# A minibinder against a SET domain lysine methyltransferase

The starting design is a 64-residue minibinder with three helices, set against a SET domain-containing protein-lysine N-methyltransferase from Gammaproteobacteria.

Target sequence: MHIYRDVELEQGYHFPLEGNFVVAEREEGKGNAIYAANSYRRGEMIARFTGIILPYRTQHTLQLNTNIHLLDLSFVGYLAHSCSPNVFIDMQSFEVWALGDIDAQSALTMDYAATEDVLYRQFRCLCGSPNCRHWVTGRKEQINEQGLTYLQQRGYHG

Starting binder: MKEELQKEVSKLLKEIRKEKIKKAKKSKKINFGLVSEALIKKMDEETLKELIEILKNFLKRVKQ

Computed backbone of the complex, before any changes:
């Protein structure tokens, strides 16, 4: 059974199956993520997705174009951020692809700056990657005051 | 111009729904709400033009 229960899935191929992707809370303070039950190899298509088109962003939208966003409360709208992500989201084809080998039971992560010009909310990053930006923004906005304060207090200079 | 763009959005949504129904074959119950009519009425011309391009691309993929 596909997790998009109200949608008749005509082709069915690669839409996320119930149980293969689970929303769960990560370690304290890191929020929710999608965990994949299966493993994937680099370059493999993990799943297709769908959603509701909105002319505005929310916490769980992904940007399609300058003023158009896709709301998905079942799958990609819950992907966690990493500064060194393990998935690529193709917003033109509505496909999720593995950027590297992904072990079973791993959190799926994307770089929010790869899709979002402006985030619904900027936030501190706890991804732990060597290239961690420590504060996450969209690709076309400046760090807000909360971010500047956070980076200054932690000794990060931008 | 805005009304013409809104009509084109509605036409594309109808075509997408029609194609999905043809490919489903097993169910006439299609709950695919890409965008509501109420939201389309609130969109400005630039946003409507963007939506039209997105829907054209989506329609191409549904037909494949």
């Amino acid at each position: 059974m596909h997790i998009y229960r109200d949608v008749e899935l005509e082709q069915g191929y690669h839409f996320p199956l119930e149980g293969n992707f689970v929303v769960a809370e990560r370690e304290e303070g890191k929020g929710n993520a999608i965990y994949a039950a299966n493993s994937y190899r680099r370059g493999e298509m993990i799943a297709r997705f769908t959603g509701i088109i909105l002319p505005y962003r929310t916490q769980h939208t992904l940007q399609l174009n300058t003023n158009i966003h896709l709301l998905d409360l079942s799958f990609v709208g819950y992907l966690a951020h990493s500064c060194s992500p393990n998935v690529f989201i193709d917003m033109q084809s509505f496909e999720v692809w593995a950027l590297g080998d992904i072990d079973a039971q791993s959190a799926l992560t994307m770089d929010y700056a790869a899709t979002e010009d402006v985030l619904y909310r900027q936030f501190r990053c706890l991804c732990g990657s060597p290239n961690c930006r420590h504060w996450v923004t969209g690709r076309k906005e400046q760090i807000n005051e909360q971010g500047l304060t956070y980076l200054q207090q932690r000794g990060y200079h931008g | 111009m805005k009304e013409e763009l809104q009509k084109e959005v509605s036409k594309l949504l109808k075509e997408i729904r029609k194609e999905k129904i043809k490919k489903a074959k097993k169910s006439k119950k299609i709950n695919f709400g890409l965008v509501s009519e109420a939201l389309i009425k609130k969109m400005d011309e630039e946003t409507l033009k963007e939506l039209i391009e997105i829907l054209k691309n989506f329609l191409k993929r549904v037909k494949q």

In the binder, the loop residues Leu34 and Val35 lie along the target's strand at Ile53, while Leu39 and Met43 rest on the target's Pro55. The third helix meets the target's Leu64, Thr66, Asn67, Ile68 and Gln92.

All structures and effects on binding come from a computational model's assessment of the interface, not from measurement. Each candidate adds binder mutations to the baseline, the best design so far.

## The binder's loop and third helix

Problem: Are lysine 29 to leucine and leucine 55 to valine harmful or helpful to the complex?

Solution: Neither; they are predicted to be roughly neutral. Leu29 gains packing against the target's Glu10 and Phe15, while binder position 55 makes no lasting contact either way. The added contacts bring no clear benefit, and the baseline stays.

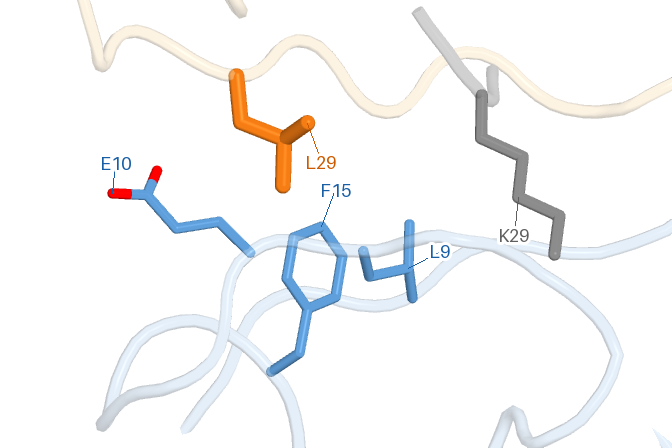
Lysine 29 to leucine near the target's Glu10 and Phe15, with the old binder overlaid on the new pose; close-ups show old side chains gray, new ones orange and target residues blue. In every panel, a dashed line is a polar contact in that particular model; the description keeps to bonds found in a majority of the models.

Problem: Is binding enhanced by phenylalanine 32 to tryptophan with glutamate 50 to tyrosine?

Solution: No, predicted binding is greatly diminished, and the model cannot place the binder reliably. Phe32 only grazes the target's Thr50, but Glu50 hydrogen-bonds to the target's Asn67 and the backbone of Thr66 and Asn67. A bulky ring may not reproduce those bonds, though either mutation could be responsible.

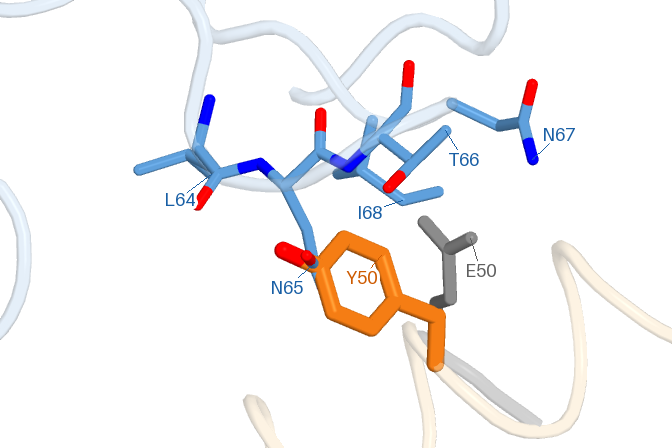
Glutamate 50 to tyrosine, overlaid on the earlier pose beside the target's Thr66 and Asn67.

Problem: With leucine 34 to threonine and threonine 47 to alanine, would the binder hold on more firmly?

Solution: Yes, the model predicts a firmer hold, and this becomes the baseline. Thr34 keeps leucine's backbone bond to the target's Ile53 and adds one to Gly51, while Ala47 gives up most packing on the target's Asn67 and Ile68. Threonine favors extended backbones, which may help strand pairing, but neither mutation is tested alone.

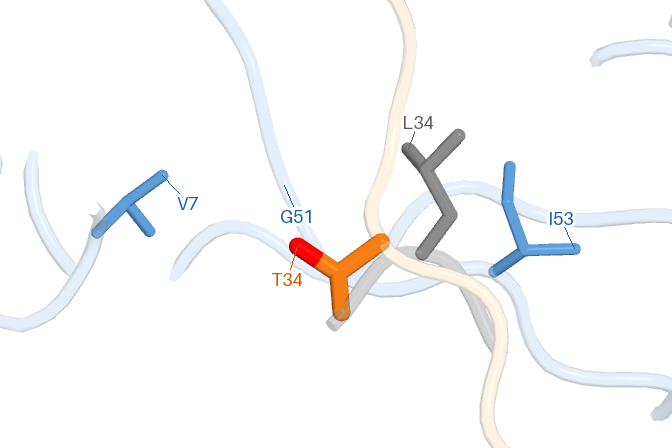
Leucine 34 to threonine beside the target's Gly51 and Ile53.

## Around the target's Asn67 and Phe94

Problem: A candidate must at least match the baseline. Does glutamate 46 to leucine with phenylalanine 58 to leucine clear that bar?

Solution: No, it is predicted to fall far short, with no dependable pose. In the baseline, Glu46 brushes the target's Asn67 and Phe58 packs against the target's Phe94. Leucine is also hydrophobic, so these contacts do not readily explain the loss.

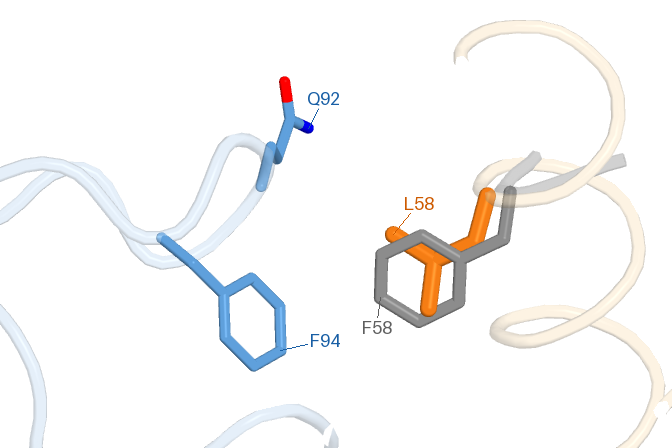
Phenylalanine 58 to leucine near the target's Gln92 and Phe94.

Problem: Do glutamate 46 to tyrosine, glutamate 50 to leucine and leucine 51 to alanine harm or help?

Solution: They are predicted to be very harmful, leaving the binder's placement uncertain. Leucine's side chain cannot make Glu50's hydrogen bonds. Leu51 only skims the target's Ile53 and Ile68, but shrinking it could also loosen the binder's own packing.

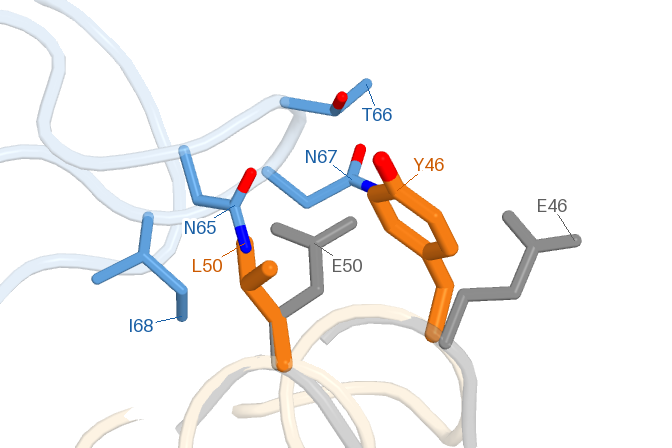
Glutamate 50 to leucine and glutamate 46 to tyrosine, overlaid on the earlier pose near the target's Asn65 to Ile68.

Problem: Do leucine 39 to phenylalanine, glutamate 50 to lysine and phenylalanine 58 to methionine enhance binding?

Solution: No, computed binding drops sharply and no trustworthy pose emerges. Lysine cannot accept hydrogen bonds as glutamate does, a possible cause. The other mutations also reshape side chains that pack on the target's Leu54 and Phe94.

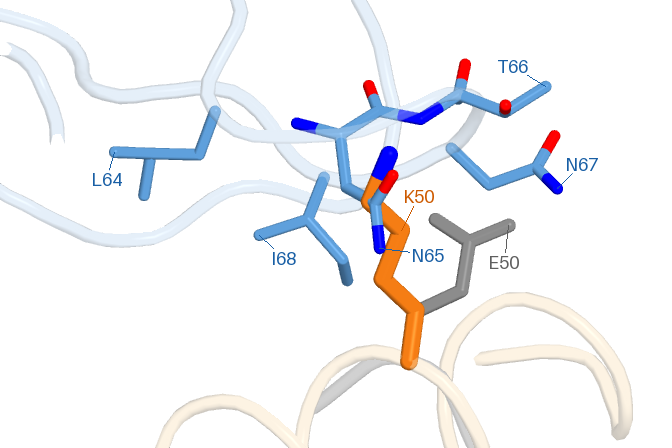
Glutamate 50 to lysine, overlaid on the earlier pose beside the target's Thr66 and Asn67.

Problem: Would lysine 20 to alanine and phenylalanine 32 to alanine give a firmer hold?

Solution: No, the expected hold is far weaker, without a reliable pose. Ala20 cannot keep lysine's salt bridge to the target's Glu10. Phe32 bonds to the target's Thr50 through its backbone, which alanine retains, so any role for the ring may lie in supporting the loop.

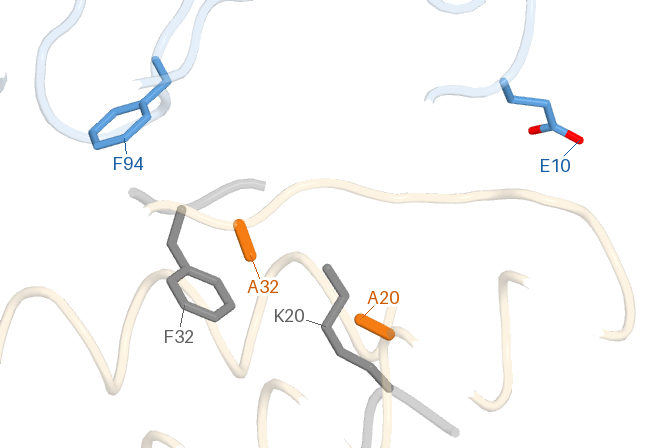
Phenylalanine 32 and lysine 20 to alanine, with the target's Glu10 and Phe94.

Problem: Does threonine 34 to isoleucine with glutamate 50 to tyrosine at least match the baseline?

Solution: No, it falls far short in the prediction, and its pose is unresolved. Isoleucine could in principle keep threonine's backbone bonds. Tyr50 now appears in two heavy losses with different partners, which casts suspicion on it.

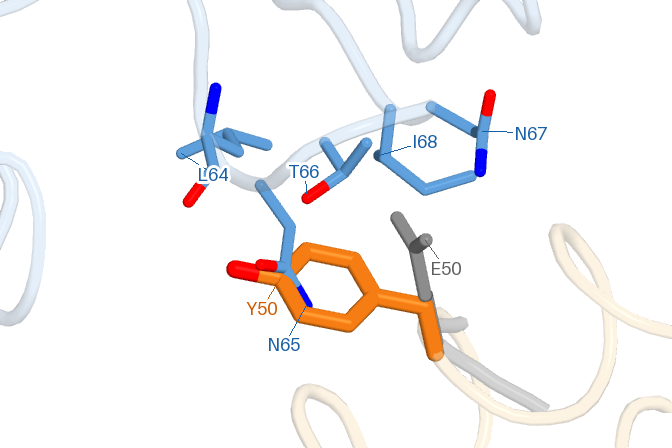
Glutamate 50 to tyrosine, overlaid on the earlier pose along the target's Leu64 to Ile68.

Problem: Are leucine 51 to threonine, phenylalanine 58 to glutamate and arginine 61 to lysine harmful or helpful?

Solution: Very harmful, according to the model, which finds no convincing pose. Glu58 would put a charge against the target's hydrophobic Phe94, and the shorter Lys61 may miss arginine's bond to the target's Gln92 backbone. Thr51 adds polarity near the target's Ile53, so blame cannot be assigned.

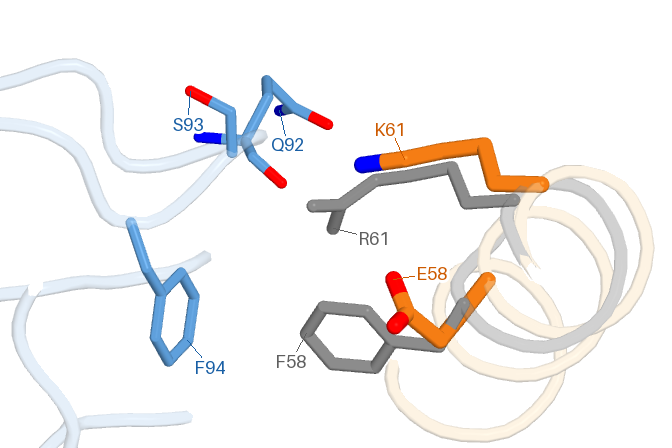
Phenylalanine 58 to glutamate and arginine 61 to lysine, overlaid on the earlier pose near the target's Gln92 and Phe94.

## The surface around the target's Ile53

Problem: Is binding enhanced by asparagine 31 to proline, glycine 33 to valine and phenylalanine 58 to valine?

Solution: Yes, predicted binding is enhanced, giving a new baseline. Val33 packs on the target's Ile53, Leu70 and Phe94, which glycine hardly reaches. Pro31 gives up asparagine's hydrogen bonds but stays on the target's Phe15, and Val58 still meets Phe94. Filling this hydrophobic patch plausibly helps, though the three mutations share the credit.

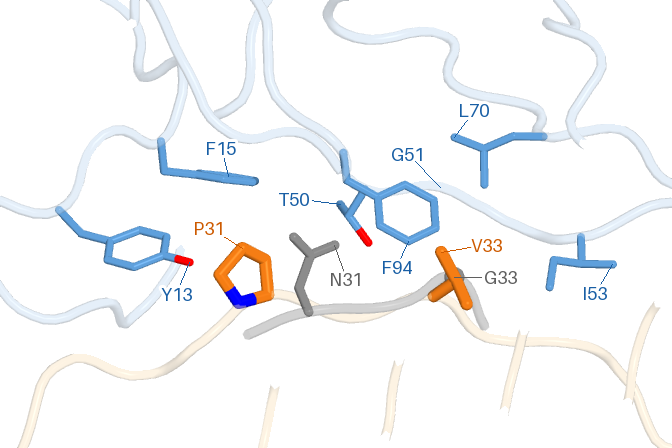
Asparagine 31 to proline and glycine 33 to valine, with the target's Phe15, Ile53, Leu70 and Phe94.

Problem: Would lysine 26 to arginine and leucine 51 to glutamine tighten the hold?

Solution: No, the modelled hold is much looser, with no reliable placement. Arg26 preserves the charge at a marginal contact with the target's Glu10. Leu51 now packs on the target's Ile53, so a polar amide there is the likelier cause.

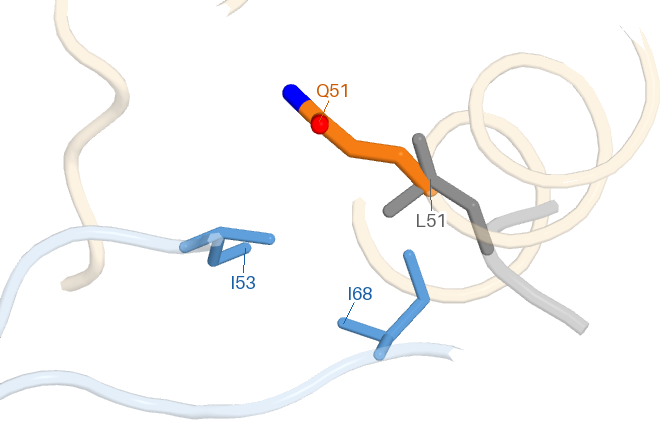
Leucine 51 to glutamine near the target's Ile53 and Ile68.

Problem: Do valine 35 to isoleucine, glutamate 50 to glutamine and valine 58 to serine at least match the baseline?

Solution: No, they are predicted to fall far short. Ile35 still packs on the target's Ile53, and Gln50 keeps its bonds to the target's Asn67 while losing Thr66. Small, polar Ser58 loses contact with the target's Phe94, which may matter more.

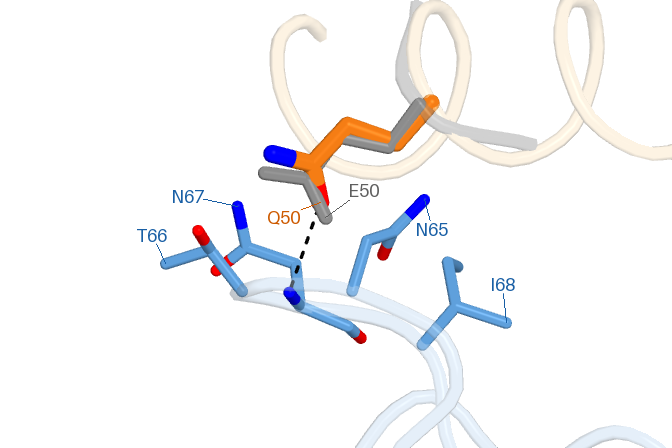
Glutamate 50 to glutamine beside the target's Asn65, Thr66 and Asn67.

## The third helix and the target's N-terminal loop

Problem: Are isoleucine 30 to proline and glutamate 50 to glutamine harmful or helpful?

Solution: Helpful, the model predicts, and this becomes the baseline. Gln50 again trades away the target's Thr66 and keeps Asn67, so it probably does not explain the previous loss by itself. Pro30 only grazes the target's Leu9 but may stiffen the loop. The binder's Lys20, Lys26 and Pro31 gain contacts with the target's Tyr13, Glu8 and Leu9, respectively.

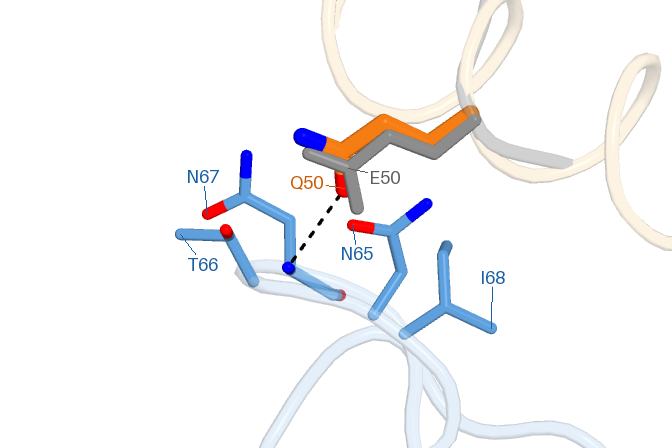
Glutamate 50 to glutamine along the target's Asn65 to Ile68.

Problem: Do phenylalanine 32 to isoleucine and isoleucine 54 to methionine enhance binding?

Solution: No, predicted binding is diminished. Ile32 keeps the backbone bond and reaches the target's Phe94, but Met54 trades the target's Leu64 and Ile68 for Ile53. Branched isoleucine may fit that surface better. The binder's Lys20 and Lys26 also lose contacts.

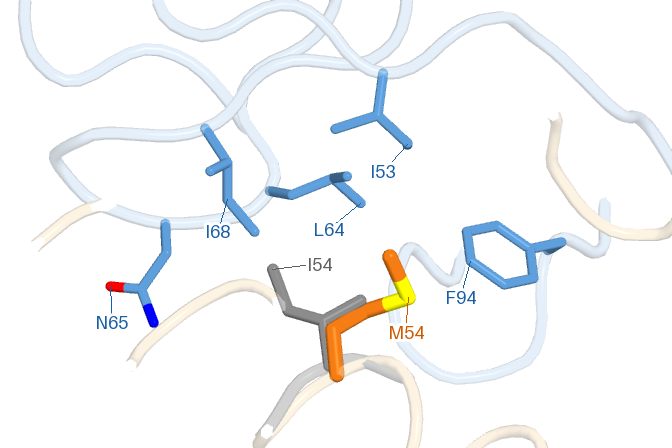
Isoleucine 54 to methionine among the target's Ile53, Leu64 and Ile68.

Problem: Would methionine 1 to glycine and glutamine 50 to glutamate give a firmer hold?

Solution: No, the computed hold is far weaker. Glu50 regains the target's Thr66, yet the binder's Lys20 and Lys26 lose contacts. Position 1 stays off the interface, suggesting that the neutral amide suits position 50 better in this baseline, although the local contacts do not show why.

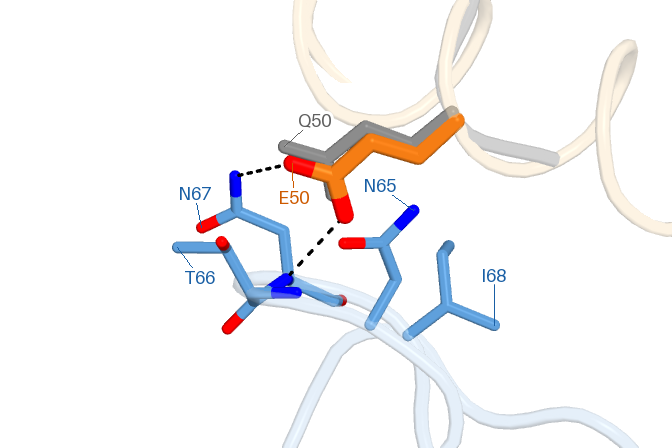
Glutamine 50 to glutamate beside the target's Thr66 and Asn67.

Problem: Does lysine 20 to aspartate with glutamate 46 to serine at least equal the baseline?

Solution: No, it is expected to fall far short. Asp20 loses lysine's hydrogen bond to the target's Tyr13, while position 46 remains marginal. A short, negative side chain may be ill suited to a target loop bearing Glu8 and Glu10.

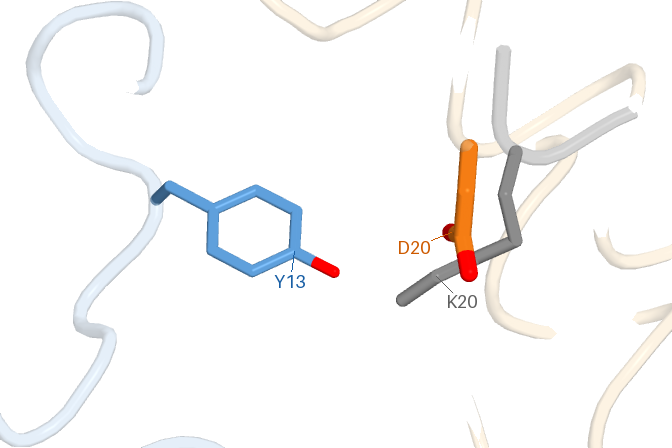
Lysine 20 to aspartate near the target's Tyr13.

Problem: Do lysine 20 to arginine and phenylalanine 32 to tyrosine harm or help?

Solution: They are predicted to harm. Tyr32 keeps the backbone bond to the target's Thr50, but Arg20 loses the bond to the target's Tyr13, and loop contacts with the target's Glu8 and Leu9 fade. Positive charge alone may not be enough.

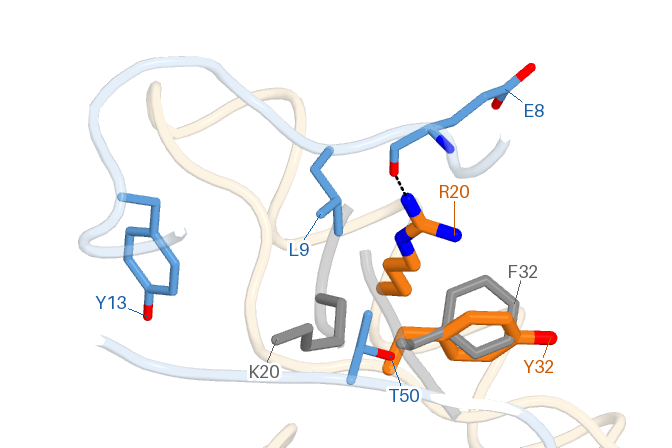
Phenylalanine 32 to tyrosine and lysine 20 to arginine, with the target's Glu8, Tyr13 and Thr50.

Problem: Is binding enhanced by proline 31 to glycine, glutamate 53 to threonine and leucine 55 to phenylalanine?

Solution: No, predicted binding is greatly diminished, with no credible pose. Pro31 nestles against the target's Leu9, Tyr13, Phe15 and Thr50, and glycine removes both its ring and its rigidity. The other two positions make only glancing contacts, though their mutations could disturb the helix.

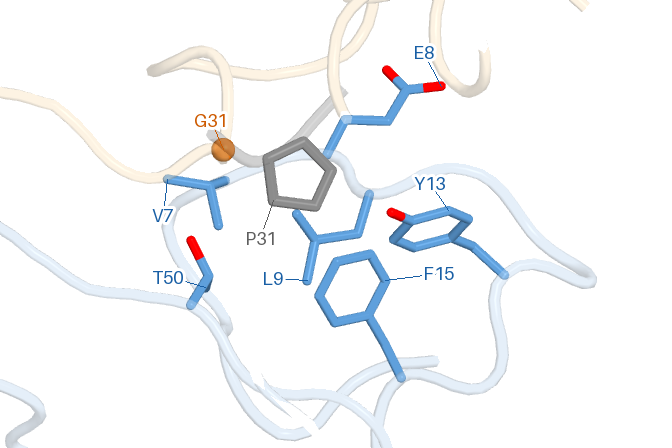
Proline 31 to glycine near the target's Leu9, Tyr13, Phe15 and Thr50.

## What the target wants

The best design is the candidate that adds Pro30 and Gln50, carrying forward Pro31, Val33, Thr34, Ala47 and Val58. It is predicted to bind far better than the start, with a confidently modelled interface.

Final binder: MKEELQKEVSKLLKEIRKEKIKKAKKSKKPPFVTVSEALIKKMDEEALKQLIEILKNVLKRVKQ

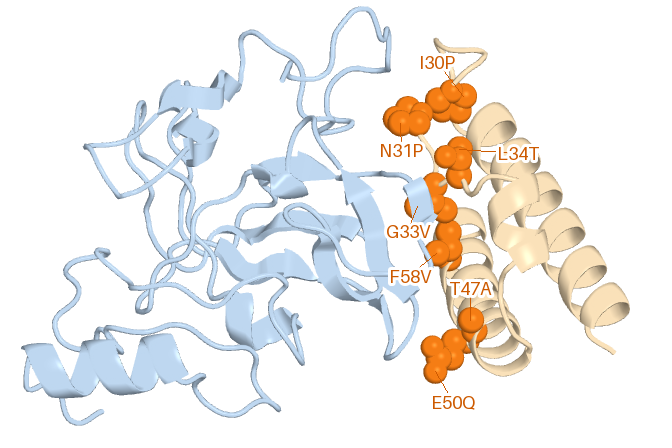
The final complex, with the target pale blue, the binder pale orange and side chains that differ from the start as orange spheres.

The predictions favor a binder loop with prolines at 30 and 31, Phe32, and Thr34 pairing its backbone with the target's Gly51 and Ile53. They favor hydrophobic side chains at binder positions 33, 35, 39, 43, 51, 54 and 58, covering the target's Ile53, Pro55, Leu64, Ile68 and Phe94. Around these, the binder's Gln50, Lys20 and Asn57 hydrogen-bond to the target's Asn67, Tyr13 and Gln92 backbone, respectively.

The predictions disfavor tyrosine, leucine or lysine at binder position 50, polar residues at 51 or 58, and replacing Lys20, Pro31, Phe32 or Ile54. Because every candidate combines mutations, these preferences remain inferences.